Side chain preferences of a nanobody against a TIGR00725 family protein

A lone cysteine sat among the strand residues of the site on this target, a TIGR00725 family protein, with valines and isoleucines for company and more polar loops around them. The binder was a nanobody, mutated one candidate at a time from the best design so far, which I call the parent. All structures and binding effects here are a prediction model's educated guesses, and none was measured.

Target sequence: MQIAVIGRGDCSEEEYREAEAVGRLIAGNRGTVCCGGLGGVMEAACKGAKEAGGTTVGILPDTGDGNAYLDVVIRTGMGHARNVVLVNSADAVIAVGGGYGTLSEIAVALKTGKPVFGLRTWKIEGVTACATPEEAVTLAVRAGRRSRPSRSPRGPGGPA

Starting nanobody: EVQLLESGGGEVQPGGSLRLSCAASGFTISDSNTSWYRQAPGKQREWVSTIRVNGRTAYAESVKGRFTISRDNAKNTLYLQMSSLRAEDTAVYYCAKPDFRIDDDYDHFTVNFYWGQGTLVTVKP

Here is the predicted structure of the unmutated complex.
């Protein structure tokens, strides 16, 4: 199960702690943390996941090395287009705070039918607002088990 | 075929030191991020340390300052130098390499690890 954690690369200390808890909880549920591979929320989620023995994948916008806690580094070189790759790769999305980059990832997720859970993020119809990292991860894991990102666009019942 | 063979485990007194080795074959150790994990009896496997392709290292908070990960590219071998050992460090230690695969649909991926057989470290009470 792949859970994308999205948020600012220059986040607050509070956002960092929340993202670290999110990463830890995803790993505790045997989920893989996927992110943009950079700093802030992305780094915190990777750190928390690694501390809990989990797996981390960074999908980078450039060809750099990303944060120190990545198991797998994917150097797309795509700039902002990387955000679509990240969301398409996810079974569920957790947003922690965030600015316009986070908003773009939320919009792609909602458009492509990915479940989105938010911690102090954009208030948008379709984003499930959560009060705690525990709530966000519990709901994301449950929703991700029902969500199959490899479903054919021609498949029954849903947007592709 | 990728293989990882750990060695160097044993019994040690609290405060003691050990050096673990992981001989790699089937890939070049400097071309992959490689890690140490450990599993204590009755507990889940936990991450200990990673050395990245570019040589940067990261450590779990529980071992930072006491353990050092390194590699010898000529011997294709990963190392873990452990010092100031404590009872809670008792575990089977594994080296690991990620195995990243993209699904046929290109919209999903799987990350598994190649694992060694493990080497037991026992820190006496």
């Amino acid at each position: 199960m792949q859970i994308a954690v999205i948020g600012r690369g220059d986040c607050s200390e509070e956002e960092y702690r929340e993202a670290e808890a999110v990463g830890r909880l995803i790993a505790g549920n045997r989920g893989t943390v996927c992110c943009g591979g950079l700093g802030g929320v992305m780094e915190a989620a990777c750190k928390g996941a690694k501390e809990a023995g989990g797996t981390t994948v960074g999908i980078l916008p450039d060809t750099g090395d990303g944060n120190a806690y990545l198991d797998v580094v994917i150097r797309t070189g795509m700039g902002h287009a990387r955000n679509v790759v990240l969301v398409n790769s996810a079974d569920a999305v957790i947003a922690v705070g965030g600015g316009y980059g986070t908003l773009s990832e939320i919009a792609v997720a909602l458009k492509t039918g990915k479940p989105v859970f938010g911690l102090r993020t954009w208030k948008i119809e379709g984003v499930t607002a959560c009060a705690t990292p525990e709530e966000a991860v519990t709901l994301a894991v449950r929703a991700g088990r029902r969500s199959r990102p490899s479903r054919s666009p021609r498949g029954p019942g849903g947007p592709a | 075929e990728v293989q990882l063979l750990e060695s160097g485990g044993g019994e040690v007194q609290p405060g003691g030191s050990l050096r673990l080795s992981c001989a790699a074959s089937g890939f070049t150790i400097s071309d992959s991020n490689t890690s140490w994990y450990r599993q204590a009896p009755g507990k889940q496997r936990e991450w200990v340390s990673t050395i990245r392709v570019n040589g940067r290292t990261a450590y779990a908070e529980s071992v930072k300052g006491r353990f050092t990960i390194s590699r010898d590219n000529a011997k294709n071998t990963l190392y873990l130098q452990m010092s100031s050992l404590r009872a809670e460090d008792t575990a089977v230690y594994y080296c690991a390499k990620p195995d990243f695969r993209i699904d046929d649909d290109y919209d999903h991926f799987t990350v598994n690890f190649y694992w060694g057989q493990g080497t037991l470290v026992t820190v006496k009470p």

Numbering runs sequentially along each chain, without an antibody scheme. At the start, the binder's CDR3 covered that cysteine, target C34, along with target V57, V72 and I74. CDR2 met the target loop from D65 to Y69, and framework residues lay against target K50.

The first candidate was D107->I in CDR3, where the aspartate only grazed target N88 and S89. The prediction was that this might render the binder more potent than the parent. The isoleucine was likewise in faint contact, with target Q2, N88 and S89, so the contacts did not explain the gain. Removing a charge with no evident partner may have helped. The mutation was kept.

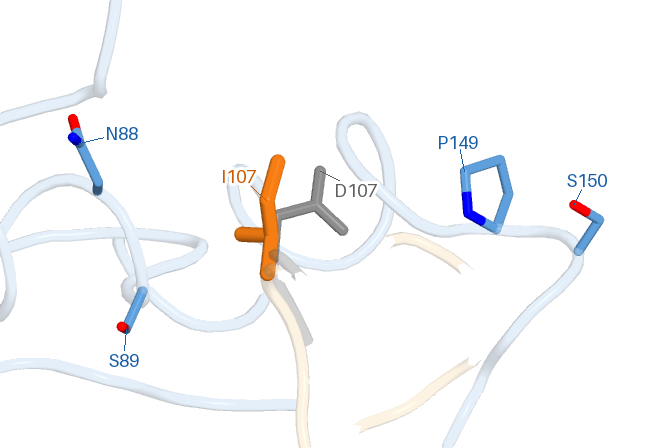
D107->I near target N88 and S89, with the old side chain gray, the new one orange and target residues blue. These views use one predicted model apiece and draw its polar contacts as dashes; the text goes by what most predictions agree on, which may be fewer bonds.

Next came H108->E in CDR3. The histidine rested against target Q2 and R148 and hydrogen bonded to target D91. With glutamate introduced, the model showed far looser binding, and the parent stayed. The variant could not be placed reliably on the target. One plausible cause was repulsion between the new carboxylate and target D91.

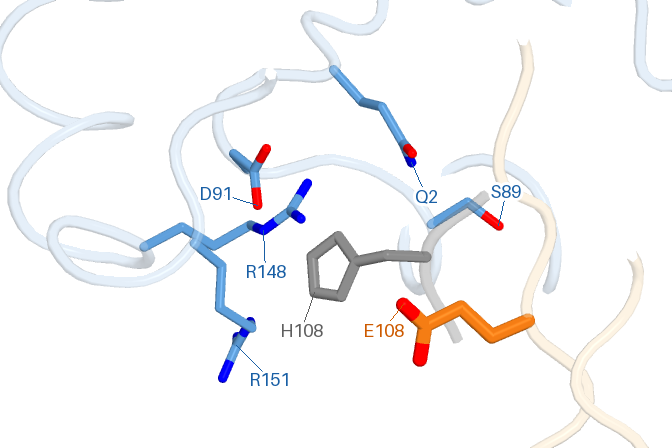
H108->E laid onto the parent's pose, with target Q2, D91 and R148.

A58->P changed a CDR2 alanine that sat against target A68 and Y69. The binder bearing it was predicted to outperform the parent. Proline touched the same residues, and binder R56 now also reached target A68. Because its ring restricts the backbone, proline may have steadied this stretch while remaining compact enough to fit. This candidate became the parent.

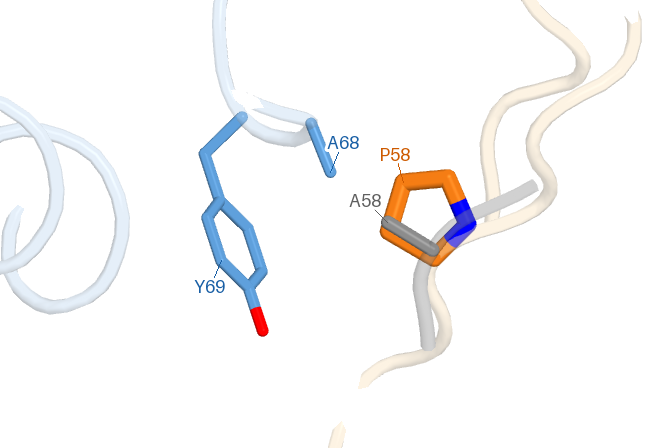
A58->P beside target A68 and Y69.

N112->K replaced a CDR3 asparagine that hydrogen bonded to the backbone of target G155. In terms of predicted binding, it left the binder on par with the parent. Lysine found no lasting partner, which suggested that the bond to this glycine-rich, probably mobile stretch was worth little. Asparagine was retained.

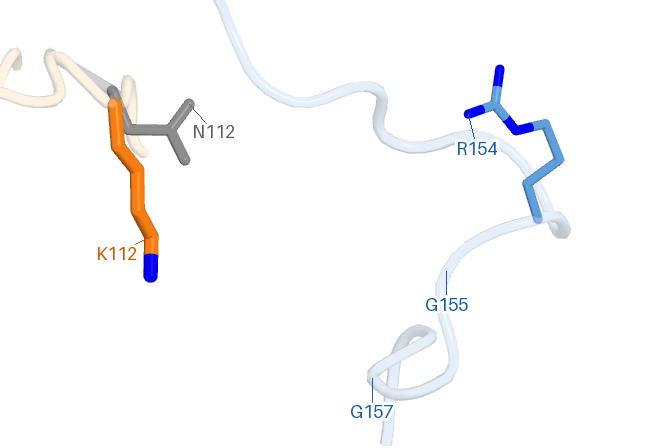
N112->K with target R154, G155 and G157.

The binder was then altered by R101->E, at a CDR3 arginine that lay against target R154 despite their shared positive charge. Its modelled grip stayed as it was. Reversing the charge should have removed any repulsion, but glutamate made no stable contact, so the relief may simply have offset the lost packing. The mutation was not kept.

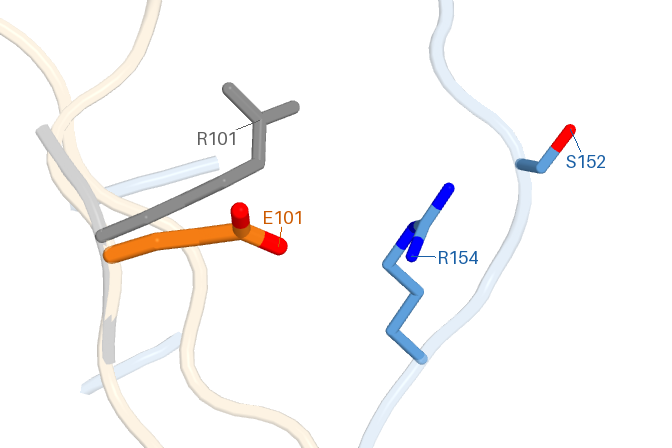
R101->E with target S152 and R154.

R56->N shortened the CDR2 arginine that leaned on target A68. Predicted affinity stayed about the same, and so the parent stood. Asparagine had no consistent contact with the target, implying that the arginine's touch had contributed little.

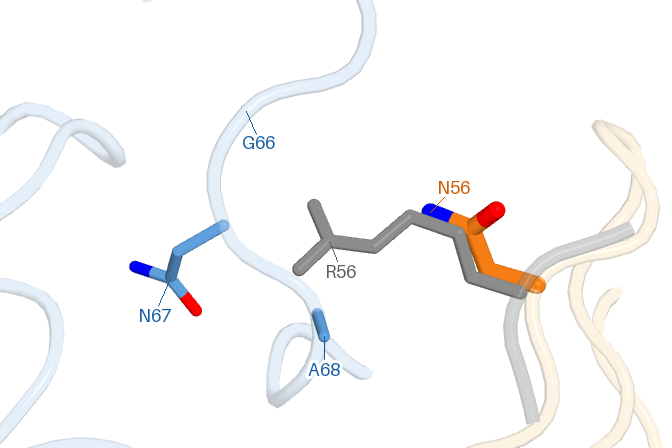
R56->N near target G66, N67 and A68.

I107->Y returned to the CDR3 isoleucine, which by now was nestled against target N88. The model suggested that this might leave the binder about equally potent. Tyrosine kept that contact and added a backbone hydrogen bond with target S89, to no net benefit. Since such different uncharged side chains served alike, being rid of the aspartate probably mattered more than shape. Isoleucine stayed.

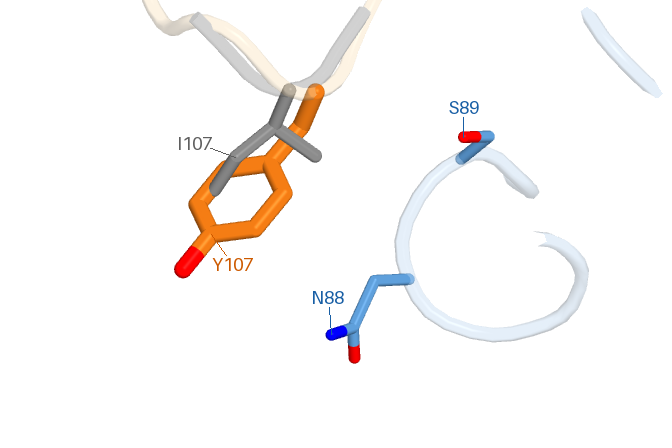
I107->Y beside target N88 and S89.

N112->D put an acid in place of the binder asparagine bonded to the backbone of target G155. With it introduced, computed binding held steady. Aspartate, whose side chain cannot donate a hydrogen bond as the amide can, made no persistent contact. With either charge tolerated, this position looked peripheral, and the parent was unchanged.

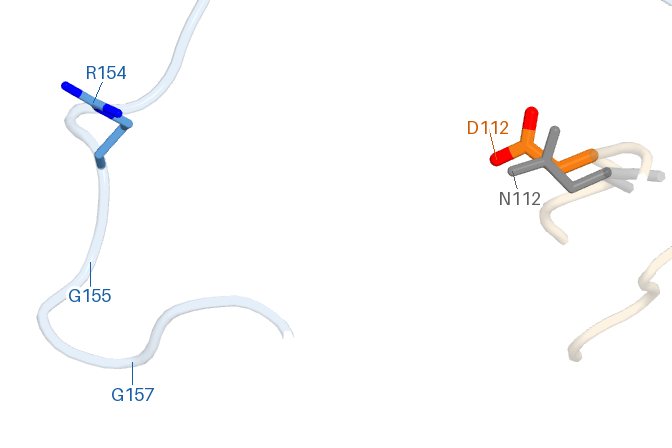
N112->D with target R154, G155 and G157.

H108->E was tried again on the current parent, where the histidine's steady contact was with target R148 alone. The binder bearing it was predicted to underperform the parent by a wide margin and was dropped. Again no trustworthy pose emerged. A nearby arginine might seem to invite an acid, but target D91 was also close and may have made the spot unwelcoming.

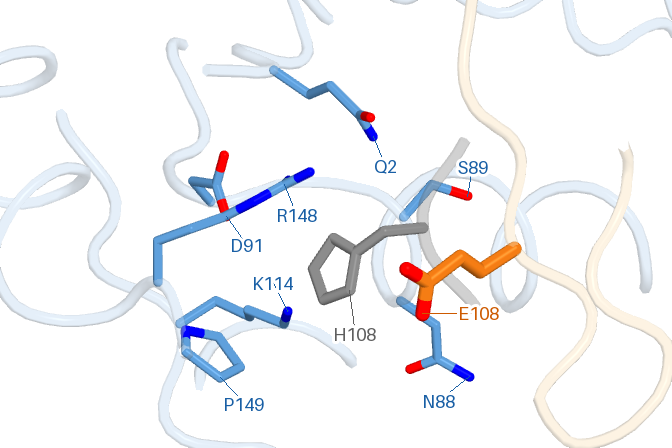
H108->E laid onto the parent's pose, with target Q2, S89, D91 and R148.

F113->R exchanged a CDR3 phenylalanine lying against target T55 and D71. In terms of predicted binding, it made the binder far inferior to the parent, and it was discarded. Arginine could in principle have paired with target D71, but the model settled on no convincing complex. The likely loss was the flat aromatic face, which a flexible, charged side chain would replace poorly.

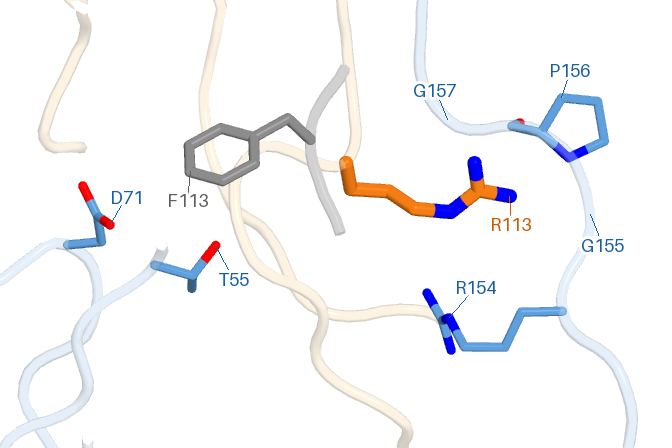
F113->R laid onto the parent's pose, with target T55, D71 and P156.

The binder was next altered by P58->M, at the CDR2 proline touching target A68 and Y69. Its modelled grip loosened greatly. Methionine lay against target Y69 and D71, and the whole pose shifted. Binder Y37 traded its hydrogen bond with target K50 for one with target T55, while binder Q44 and W47 picked up target R30 and G53, respectively. Binder N33 lost its bond to the target L70 backbone, and binder R52 came off target A68. The longer side chain apparently did not fit the original arrangement, so proline stayed.

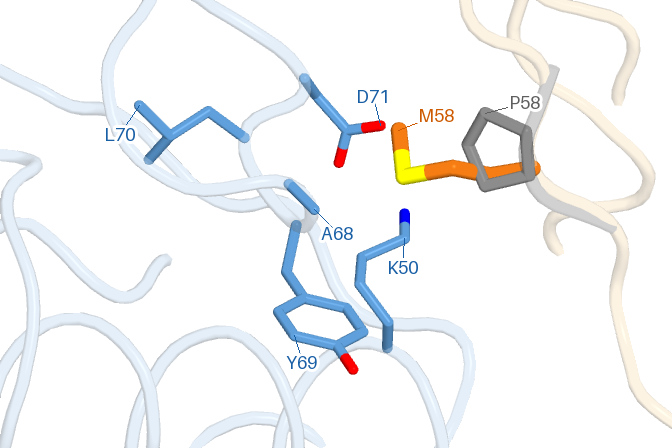
P58->M with the old binder laid onto the new pose, showing target K50, A68, Y69 and D71.

H108->F placed a nonpolar ring where the binder's histidine met target R148. Predicted affinity fell sharply, and the candidate was set aside. Phenylalanine contacted target S89 instead. Taken with the glutamate results, this suggested that neither polarity nor aromaticity alone sufficed, and that histidine's small polar ring suited these charged surroundings.

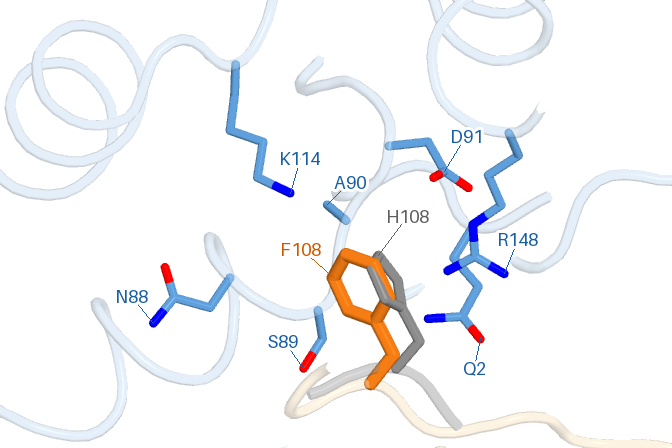
H108->F among target Q2, S89, D91 and R148.

F113->W enlarged the CDR3 ring that rested on target T55 and D71. By the prediction, this might render the binder far more potent than the parent. Tryptophan kept the contact with target D71, hydrogen bonded to target T55 and reached target P156. An indole offers a broad aromatic face plus an NH donor, so it probably preserved what arginine had lacked while satisfying the threonine hydroxyl. This candidate became the parent.

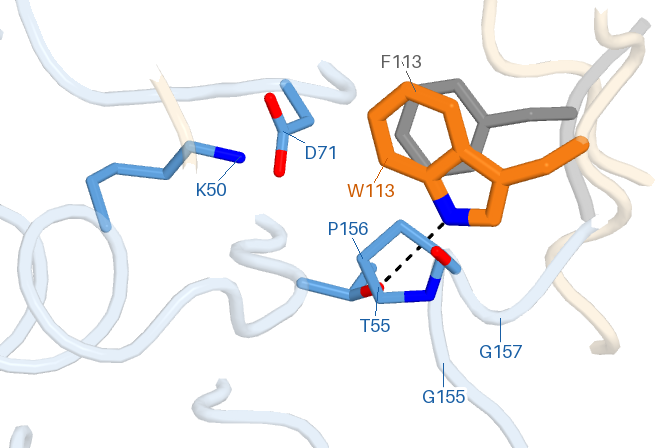
F113->W with target T55, D71 and P156.

R52->K changed a CDR2 arginine that bonded to the backbone of target D65 and N67 and touched target A68. With lysine introduced, expected binding remained steady. It still touched target A68 and now bonded to the backbone of target N67 and L70. The loop's carbonyls seemingly accepted either positively charged donor. Arginine was retained.

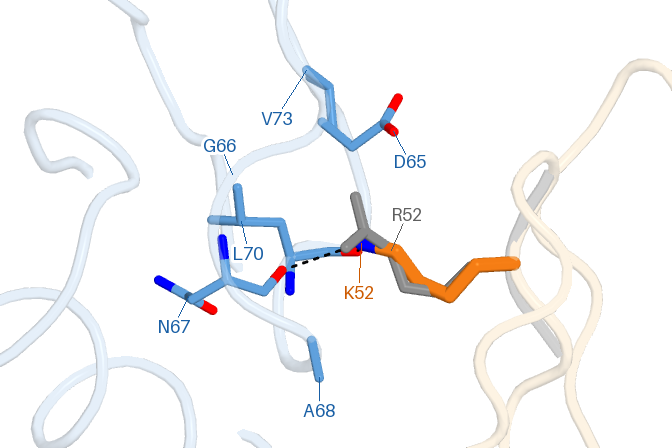
R52->K with target D65, N67, A68 and L70.

F109->P replaced the CDR3 phenylalanine seated among target Q2, C34, V57, I74 and S89. The binder bearing it fell far short of the parent in the prediction and was rejected. Proline reached only target I74. Binder H108 gained a bond to the target S89 backbone, while binder E61 lost its salt bridge with target K47. Proline probably left the hydrophobic patch largely uncovered, and it may also have bent the loop.

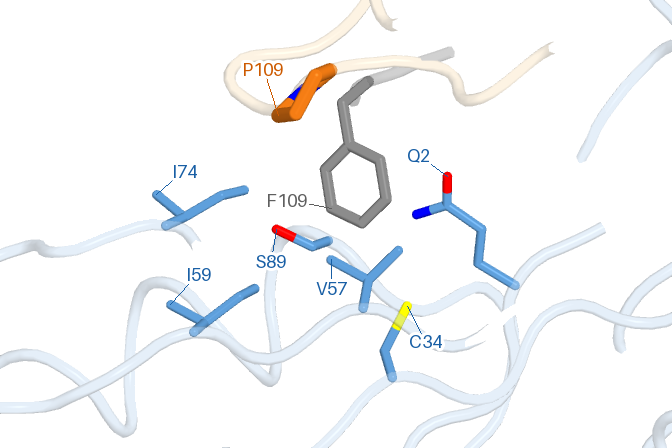
F109->P with target Q2, C34, V57, I74 and S89.

R56->E reversed the charge of the CDR2 arginine next to target A68. In terms of computed binding, the result was on par with the parent, which was retained. Glutamate still touched target A68, although binder F109 lost contact with target S89. With positive, neutral and negative residues all faring alike, charge seemed unimportant here.

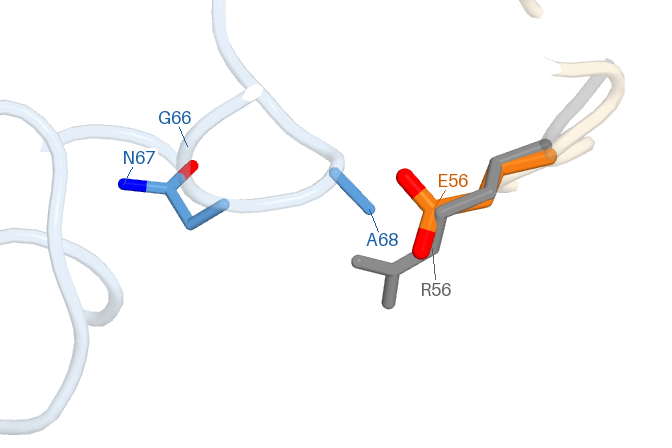
R56->E near target G66, N67 and A68.

The binder was altered by V111->E, at a CDR3 valine set against target T55 and V72. Its predicted grip became much looser, and valine stayed. Glutamate hydrogen bonded to target T32 and T55 and still lay against the latter, but no longer touched target V72. Elsewhere, binder D103 gained a salt bridge with target R151, and binder F109 lost target S89. The new polar bonds presumably could not repay the cost of stripping water from a carboxylate and giving up nonpolar packing.

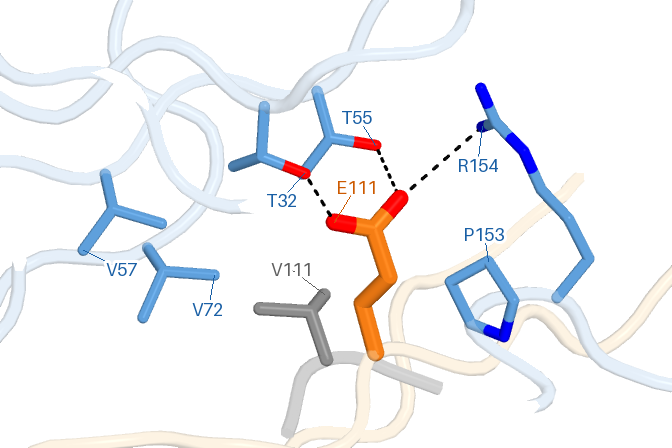
V111->E with target T32, T55 and V72.

F109->Y added a hydroxyl to the binder ring that contacted target Q2, C34, V57, I74 and S89. Predicted affinity was essentially unchanged, and the mutation was not adopted. Tyrosine lay against target Q2, V57 and S89 and made a backbone hydrogen bond with that glutamine, while losing target C34 and I74. Keeping an aromatic ring appeared to be the main requirement.

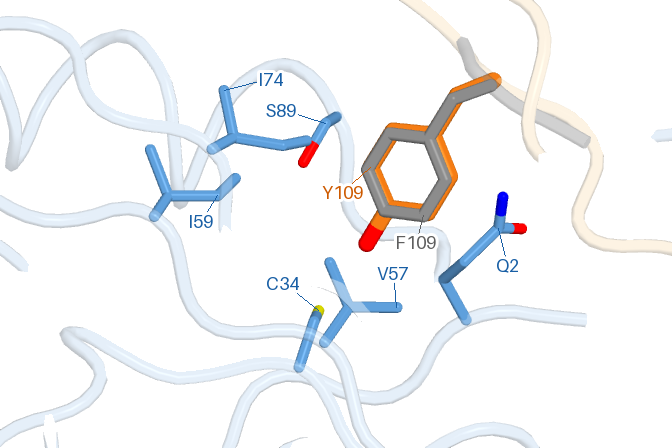
F109->Y with target Q2, C34, V57, I74 and S89.

The best design overall carried A58->P/D107->I/F113->W and was predicted to bind far better than the starting nanobody, in a confidently modelled complex.

Final nanobody: EVQLLESGGGEVQPGGSLRLSCAASGFTISDSNTSWYRQAPGKQREWVSTIRVNGRTPYAESVKGRFTISRDNAKNTLYLQMSSLRAEDTAVYYCAKPDFRIDDDYIHFTVNWYWGQGTLVTVKP

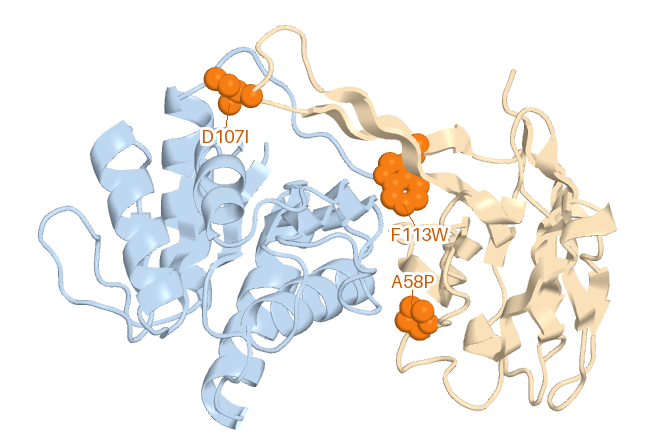
The final complex, with the target pale blue, the binder pale orange and the side chains that differ from the start as orange spheres.

For this target, the predictions favored a CDR3 that covered the strands with nonpolar side chains. That meant phenylalanine or tyrosine at binder position 109 over target V57, valine at 111 against target T55 and V72, and tryptophan at 113, where it could both pack and hydrogen bond. They also favored histidine at binder 108, an uncharged residue such as isoleucine or tyrosine at 107, and a compact residue at 58, with proline the best of those tried. Arginine and lysine at binder 52 served equally against the target's loop backbone. Binder N33, Y37, W47, F100 and W115 also lined the interface, but their importance went untested.

Binder positions 56, 101 and 112 tolerated the mutations tried but offered no predicted gain. The changes to avoid, by these predictions, were glutamate at 108 or 111, phenylalanine at 108, a long side chain like methionine at 58, and loss of the aromatic ring at 109 or 113.